The starting design is a 126-residue nanobody modelled against a MaoC family dehydratase from a Cyclobacteriaceae bacterium.

Target sequence: MVSSFAKEAGDMNPLHHDEDIASKSVYKQLIASGPHTTSLLMGAVATRFSEMGPMVGLEFSFRFRKAISASEQIKIELLVVNVTEHARLGGYLVDLRGRIQKEDGTTALGAKGLILLRNN

Starting nanobody: EVQLVESGGGLVQAGDSLRLSCTASGRTFSIYMMAWFRQAPGKEREFVSVIYWLTGRTDYADSVRGRFSISADSAKNTVYLQMNSLKPEDTAVYYCAVELYNTLRVTDGGERNYHWGQGTQVTVSS

A model of the two together, with the target as the first chain:
Amino acid sequence: MVSSFAKEAGDMNPLHHDEDIASKSVYKQLIASGPHTTSLLMGAVATRFSEMGPMVGLEFSFRFRKAISASEQIKIELLVVNVTEHARLGGYLVDLRGRIQKEDGTTALGAKGLILLRNN
Amino acid sequence: EVQLVESGGGLVQAGDSLRLSCTASGRTFSIYMMAWFRQAPGKEREFVSVIYWLTGRTDYADSVRGRFSISADSAKNTVYLQMNSLKPEDTAVYYCAVELYNTLRVTDGGERNYHWGQGTQVTVSS
């Protein structure tokens, strides 16, 4: 797993706070060999959470676990693990997890995210 | 598994008001949003209104904007739809829907993972 990510991503660093790992690893592809799927996951976060109000991404980290083939269908799932009111920034800090599942149900990409969601 | 129970439907005359309610219950769950949809005979189910649980933001279909008002009681996991100035074209089965944080899905094809109530009939006679 780690060696396959190094081959495909160029850097298999497990630090989840460096968004550049994802952008350096894989181009925006829905399904491709050596996949770069972080843009799809971050787009899903923006699409869903902007429904509730203005939002910005603060931090994202990713863990690449398995390659996704170009012909493979994927699913993106999001989970909110904590919500904290942030008086100074005027909104809510939303701590989330994301994953991309392969067709066989295994996780190809794991993510941690922190977003700021404003009331208005 | 979350369960939804709607109430408040009935037969009213044009111009009347009616208030629907829907309560979510079950094991531990966290509400992302609750919404109302409706389906008239021979038509597809259509969006009516939504309230987002965290921010209280609301939205409405154009056909009901200004006449309907959605609200929530977070302590009771209950959403309400106040329907004013009812018209015969508002006649439909009204469905409550909920989306949970732990089932948020951004799928290929854009489908949402709603849990649905069984519906409540609203009939507006002229």
């Amino acid at each position: 797993m780690v060696s396959s990510f190094a081959k495909e991503a160029g850097d298999m660093n497990p630090l989840h706070h460096d968004e550049d790992i994802a952008s350096k690893s894989v181009y925006k592809q829905l399904i491709a060999s050596g996949p770069h799927t972080t843009s799809l996951l971050m787009g899903a976060v923006a699409t869903r959470f902007s429904e509730m109000g203005p939002m910005v991404g603060l931090e994202f980290s990713f863990r690449f676990r398995k390659a996704i083939s170009a012909s493979e269908q994927i699913k993106i799932e999001l989970l909110v693990v904590n919500v904290t009111e942030h008086a100074r920034l005027g909104g809510y800090l939303v701590d989330l997890r994301g994953r991309i599942q392969k067709e066989d149900g295994t996780t190809a990409l794991g993510a941690k995210g922190l977003i700021l969601l404003r009331n208005n | 598994e979350v369960q939804l129970v709607e109430s408040g439907g009935g037969l009213v005359q044009a111009g009347d008001s009616l208030r629907l309610s829907c309560t979510a219950s079950g094991r531990t769950f966290s509400i992302y949003m609750m919404a109302w949809f409706r389906q008239a005979p021979g038509k597809e189910r259509e969006f009516v209104s939504v309230i987002y649980w965290l921010t209280g933001r609301t939205d409405y279909a154009d056909s009901v904007r200004g006449r309907f008002s959605i609200s929530a009681d977070s302590a009771k996991n209950t959403v309400y739809l106040q329907m004013n100035s009812l018209k015969p074209e508002d006649t439909a089965v009204y469905y409550c829907a909920v989306e949970l944080y732990n089932t948020l899905r951004v799928t290929d094809g854009g489908e949402r993972n709603y849990h649905w109530g069984q519906g409540t009939q609203v009939t507006v006679s002229s």

Residues are numbered sequentially along each chain, without an antibody numbering scheme. All structures and changes in binding are computed, and none is confirmed by measurement.

The nanobody sits across a helix and neighbouring strands. Y32 in CDR1 and Y52, T55 and R57 in CDR2 gather around the target's helical E51 and M52, while CDR2's L54 rests on target V83 and Y92. In CDR3, L104 and V106 form backbone hydrogen bonds with target strand residues L78 and I76, and Y101 lies against target V80. The loop's E99 and R112 form salt bridges with target R48 and E51, respectively. Every edit below is to the nanobody.

## Step 1

Relative to the starting design, Y32->F, Y101->S, V106->L and R112->G are predicted to make the interaction much weaker. No reliable pose emerges, so we can only reason from the old contacts. The edits remove Y32's hydrogen-bonding hydroxyl, the ring against target V80 and the salt bridge to target E51, and any of these losses could matter.

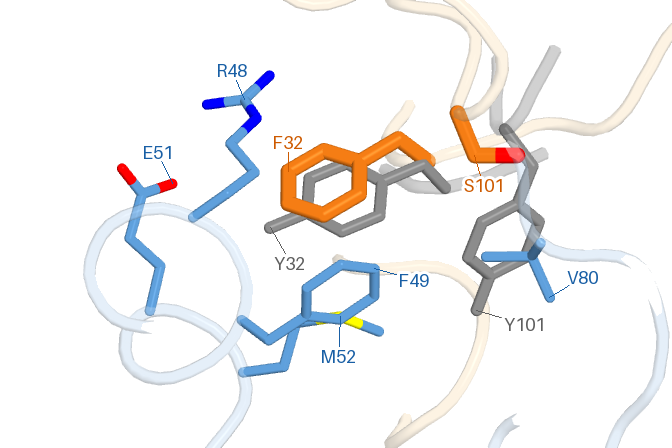
Y32->F and Y101->S near target R48, E51, M52 and V80, with old side chains gray, new ones orange and target residues blue. Each close-up shows one of several predicted models, with close polar atoms joined by dashes; the text counts only contacts that most of the models share.

## Step 2

The variant with Y52->N, Y101->I, R105->L and V106->H shows a large predicted loss of affinity. Its placement is again uncertain. Asparagine may be too small to replace Y52 against target E51 and M52, though three CDR3 edits cloud that reading.

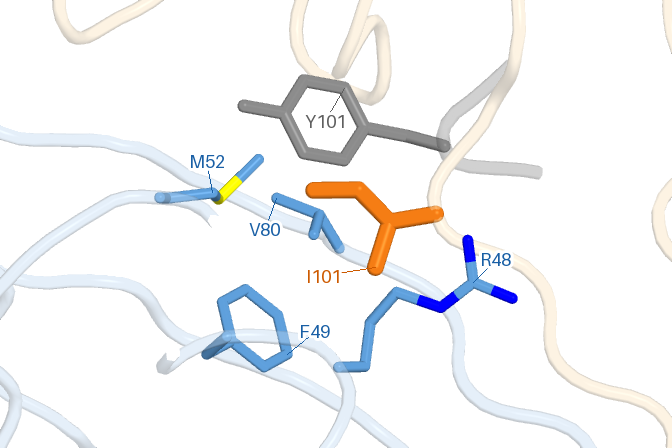
Y101->I near target R48, F49, M52 and V80.

## Step 3

Given Y101->R, N102->G, D108->T and R112->Q, all in CDR3, we expect diminished binding. R101 adds a backbone hydrogen bond to target V80, T108 gains hydrogen bonds to target Q73 and I74, and position 102 stays peripheral. Q112, however, cannot keep the salt bridge to target E51, a loss that may outweigh those gains. The starting design remains the best so far.

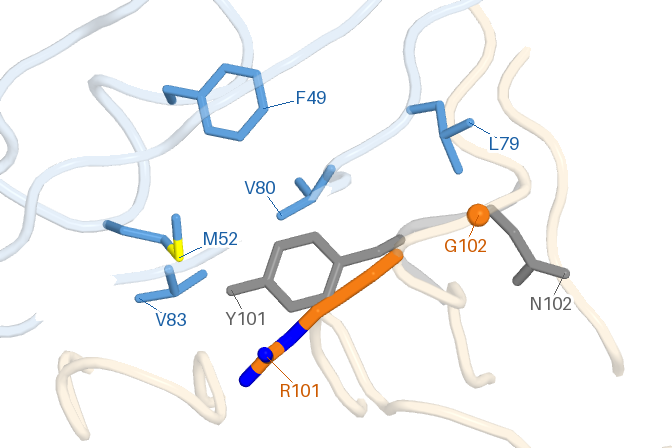
Y101->R and N102->G near target F49, L79 and V80.

## Step 4

The next variant carries L54->V, T55->L, Y101->P and D108->M, and is predicted to be a far weaker binder. It has no convincing pose. Valine may not reach target V83 and Y92 as L54 does, and proline constrains the CDR3 backbone beside target V80. Neither effect is isolated.

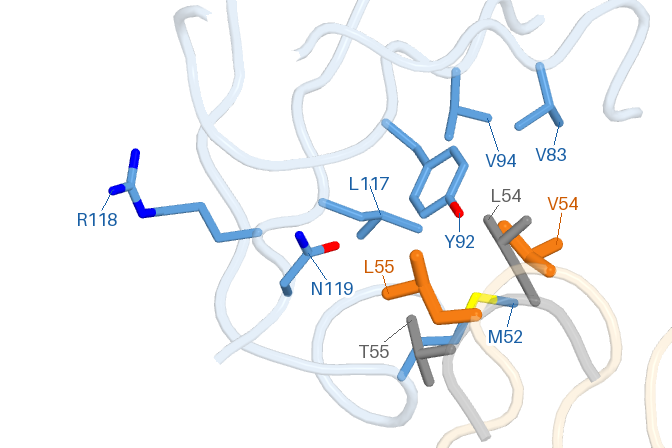
T55->L and L54->V near target M52, V83, Y92 and L117.

## Step 5

Judged against the starting design, Y101->R, N102->D, L104->I and V106->Y confer greatly improved predicted binding. Y106 keeps the backbone bond to target I76 and extends its packing from target A44 and R48 to T47 and I76. Its ring plausibly fills space between helix and strand that valine leaves open.

I104 adds packing on target R48 and L78, R101 again bonds to the backbone of target V80, and D102 only grazes the surface. Y32 loses its hydrogen bond to target E51. The credit cannot be divided, and all four edits enter the best design so far.

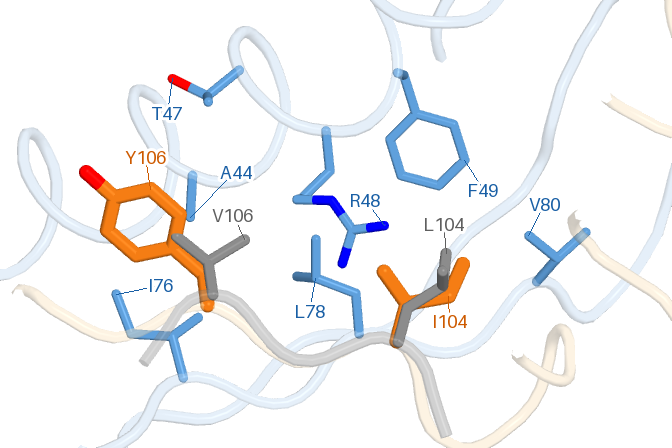
L104->I and V106->Y near target A44, T47, R48, F49, I76 and L78.

## Step 6

With I104->V and Y106->L, binding probably deteriorates sharply. V104 loses both its packing and its backbone bond with target L78. L106 still touches target A44 and R48 but lets go of T47 and I76, backbone bond included. The smaller side chains appear to loosen CDR3 from the strand.

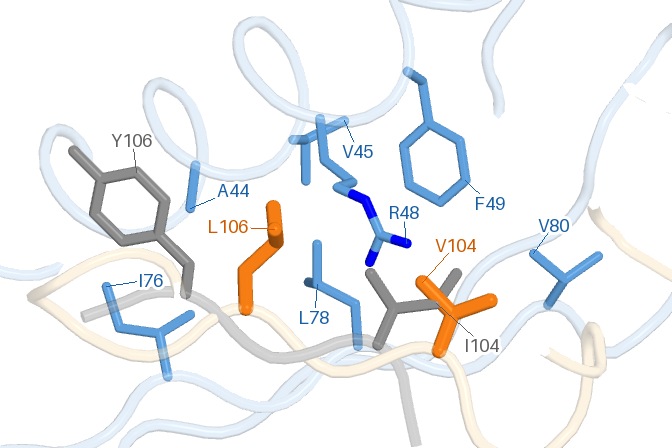
Y106->L and I104->V near target A44, R48, F49, I76 and L78.

## Step 7

Relative to the best design so far, D102->G and Y106->V make the predicted interaction much weaker. V106 keeps the backbone bond to target I76 but gives up packing on target T47 and I76. Since position 102 hardly meets the target, the missing ring is the likelier cause, although glycine could also make the loop more flexible.

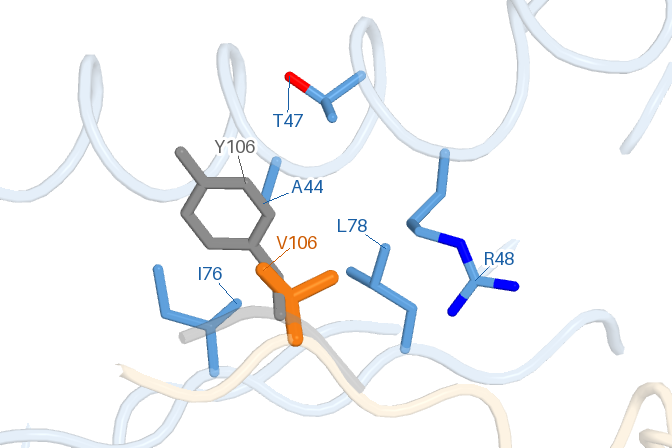
Y106->V near target A44, T47, R48 and I76.

## Step 8

Combining Y52->E, L54->I, D102->N and T103->S gives a large predicted drop in affinity. No trustworthy pose is available. In the best design so far, Y52 packs on target E51 and M52 and hydrogen-bonds to E51. Glutamate would replace that ring with a negative charge beside another, a plausible source of trouble.

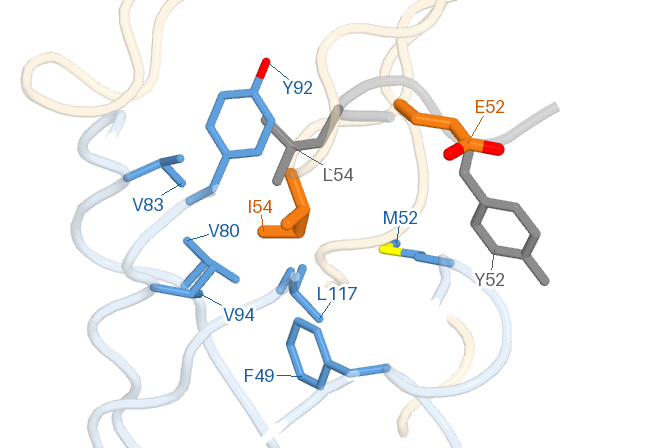
L54->I and Y52->E near target M52, V83, Y92 and L117.

## Step 9

Given R101->S and I104->T, binding is expected to be greatly diminished. The variant cannot be placed with confidence. Both edits put small polar side chains against hydrophobic ones, target V80 for position 101 and target F49 and L78 for position 104, so poorer packing is a reasonable guess.

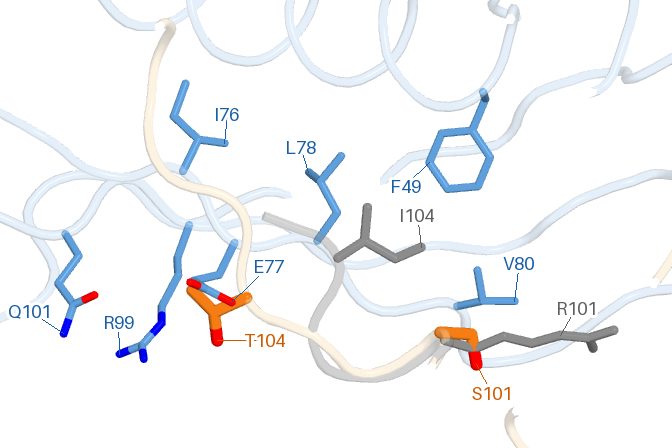
I104->T and R101->S near target F49, L78 and V80, with the variant laid onto the earlier design's pose.

## Step 10

The variant with Y32->F and R105->I is predicted to be a stronger binder than the best design so far. F32 gives up a hydrogen bond to the backbone of target R48 but packs on that residue as well as target F49 and M52, a largely nonpolar setting that should suit phenylalanine.

I105 keeps its backbone hydrogen bond to target R48. It sheds arginine's salt bridge with target E77, but also a positive charge close to target K75, which may compensate. I104 meanwhile loses its packing on target F49. Both edits are carried forward, their separate effects unknown.

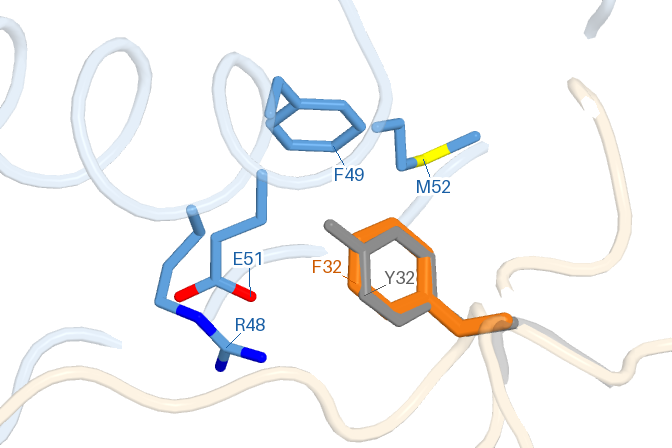
Y32->F near target R48, F49, E51 and M52.

## Step 11

Judged against the best design so far, F29->G, S30->G, T55->L and I104->L confer improved predicted binding. L55 trades threonine's backbone bond to target M52, and its packing on M52 and L117, for packing on target Y92, R118 and N119. The longer side chain seems to suit this neighbouring patch. L104 regains target F49 in place of R48 and still holds L78.

CDR1 positions 29 and 30 have no lasting target contact before or after, so contacts cannot explain any part they play. All four edits are kept, although L54 and R57 lose hydrogen bonds to target Y92 and S50, respectively.

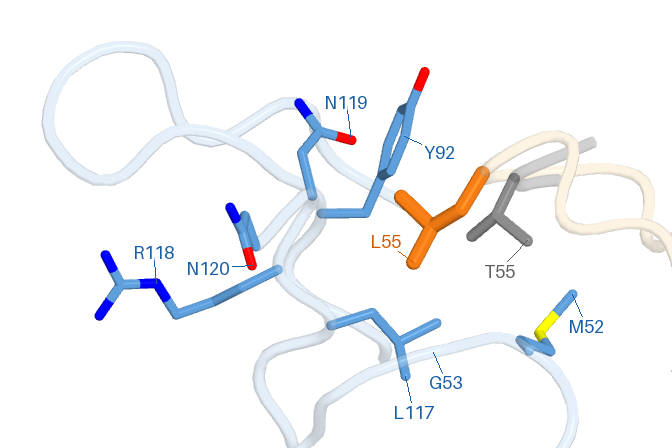
T55->L near target M52, Y92, L117, R118 and N119.

## Step 12

For the variant with G29->F, L55->T, D102->N and Y106->V, binding probably deteriorates greatly. Each edit restores a starting residue. T55 returns to target M52 and L117, and V106 again loses packing on target T47 and I76. Positions 29 and 102 contribute little contact either way, which points toward the other two.

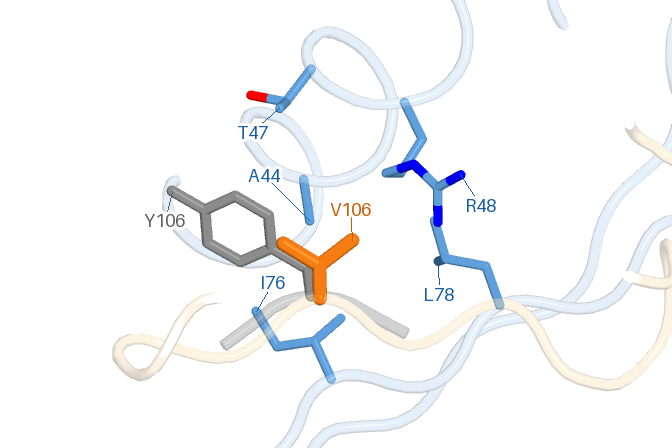
Y106->V near target A44, T47, R48 and I76.

## Step 13

Relative to the best design so far, G29->F, M33->A, D102->G and Y106->V make the predicted interaction weaker. V106 loses the same packing, and its neighbour T107 comes away from target K75. The other edited positions touch the target little or not at all. Keeping L55 may be why the loss is milder than in step 12, but those variants differ elsewhere too.

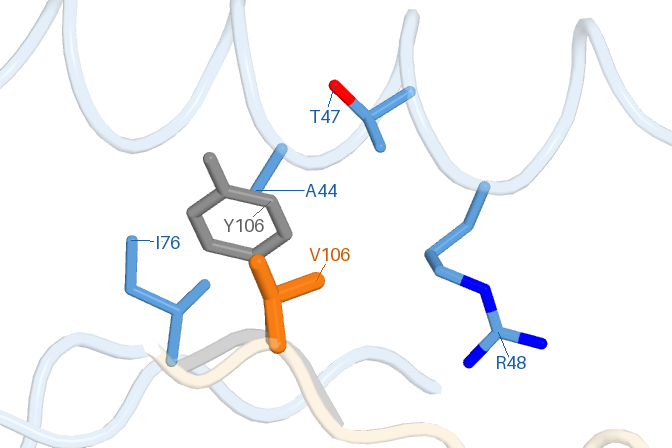
Y106->V beside target A44, T47, R48 and I76.

## Step 14

The pair Y52->L and L104->I brings a large predicted loss of affinity. The modelling settles on no clear pose. I104 was present in earlier best designs, so suspicion falls on position 52, where leucine offers target E51 and M52 neither a ring nor a hydroxyl.

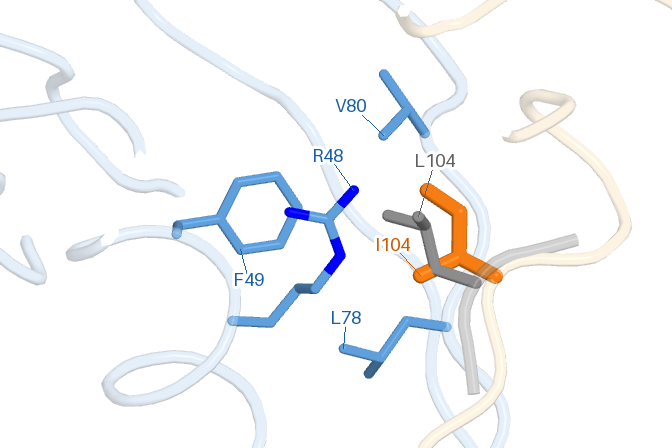
L104->I near target R48, F49, L78 and V80.

## Step 15

Given R101->P and I105->R, we expect greatly diminished binding. There is no dependable pose to inspect. R105 was tolerated earlier, making proline the stronger suspect. It lacks an amide hydrogen and restricts the backbone just where R101 hydrogen-bonds to target V80.

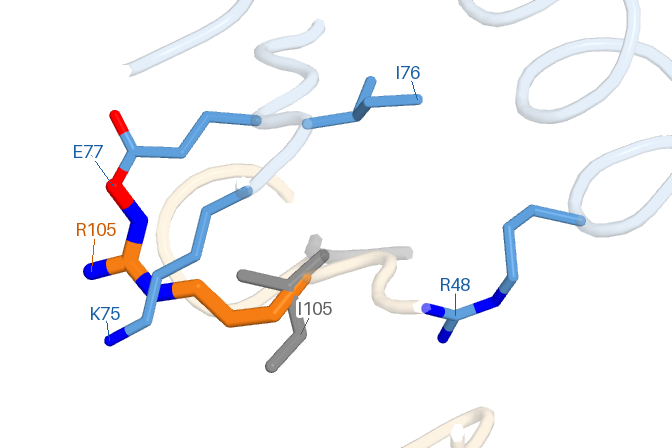
I105->R near target R48, K75, I76 and E77.

## Step 16

The variant with L54->I, E99->V, Y106->R and R112->Y is predicted to be a much weaker binder. V99 loses the salt bridge to target R48, and Y112 offers target E51 a hydrogen bond in place of a salt bridge. R106 only brushes the target strand, losing tyrosine's packing and its backbone bond to I76. I54 keeps leucine's contacts and adds target L117, so the CDR3 edits are the likelier cause.

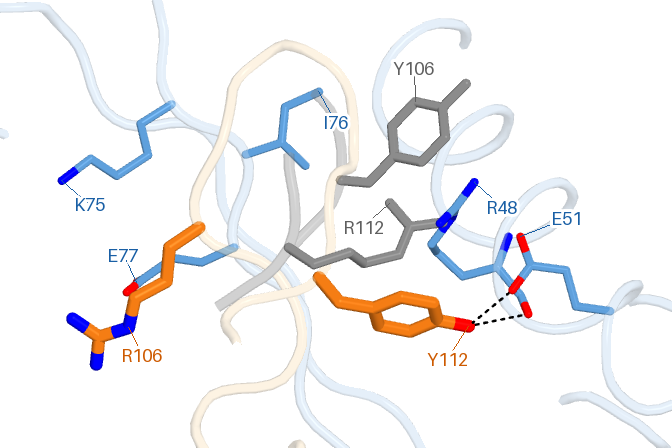
Y106->R and R112->Y near target R48, E51, K75 and I76, with the old binder laid onto the new pose.

## Step 17

Judged against the best design so far, Y52->H, L54->D, D102->T and T107->S confer greatly diminished predicted binding. The pose is unresolved. Aspartate would bring a charge to the hydrophobic patch of target M52, V83 and Y92, and histidine may not reproduce Y52's hold on target E51.

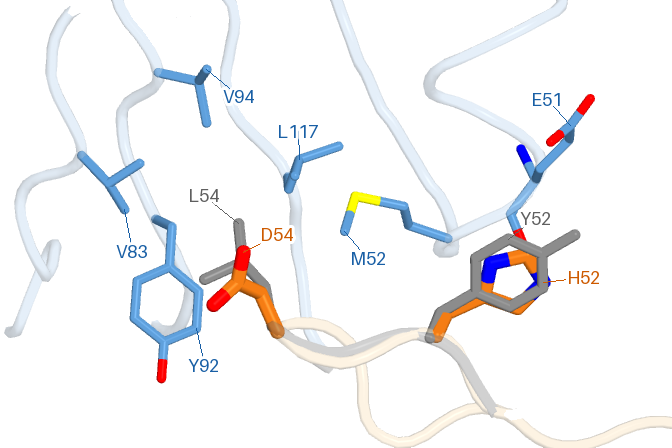
L54->D and Y52->H near target E51, M52, V83 and Y92, with the variant laid onto the earlier design's pose.

## What the predictions favor

The best design overall comes from step 11. It has a confidently modelled interface and far better predicted binding than the start, from which it differs by F29->G, S30->G, Y32->F, T55->L, Y101->R, N102->D, R105->I and V106->Y.

Final sequence: EVQLVESGGGLVQAGDSLRLSCTASGRTGGIFMMAWFRQAPGKEREFVSVIYWLLGRTDYADSVRGRFSISADSAKNTVYLQMNSLKPEDTAVYYCAVELRDTLIYTDGGERNYHWGQGTQVTVSS

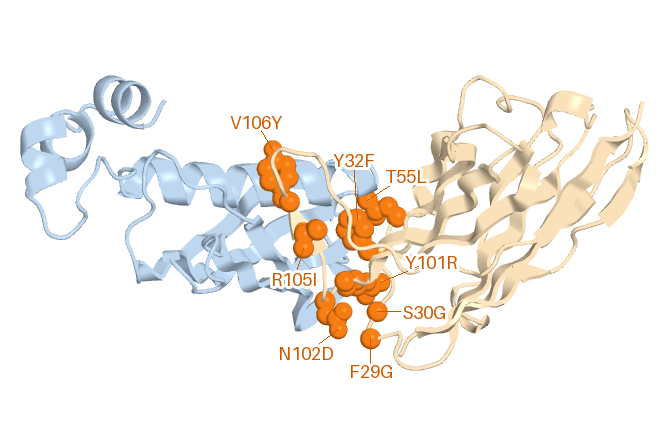
The whole final complex, with the target pale blue, the binder pale orange and side chains that differ from the start as orange spheres.

Every step changes several residues, so these preferences are inferences. The predictions favor a CDR3 whose backbone bonds to target I76, L78 and V80, supported by arginine at 101, leucine or isoleucine at 104 and isoleucine at 105. The best-supported preference is tyrosine at 106, spanning target A44, T47 and I76.

Around the target helix, they favor phenylalanine at nanobody position 32, tyrosine at 52, and the salt bridges from E99 and R112 to target R48 and E51. Leucines at 54 and 55 suit the surface around target Y92.

They argue against replacing the tyrosines at 52 or 106, breaking those salt bridges, putting proline at 101, using small polar residues at 101 or 104, or placing a negative charge at 54.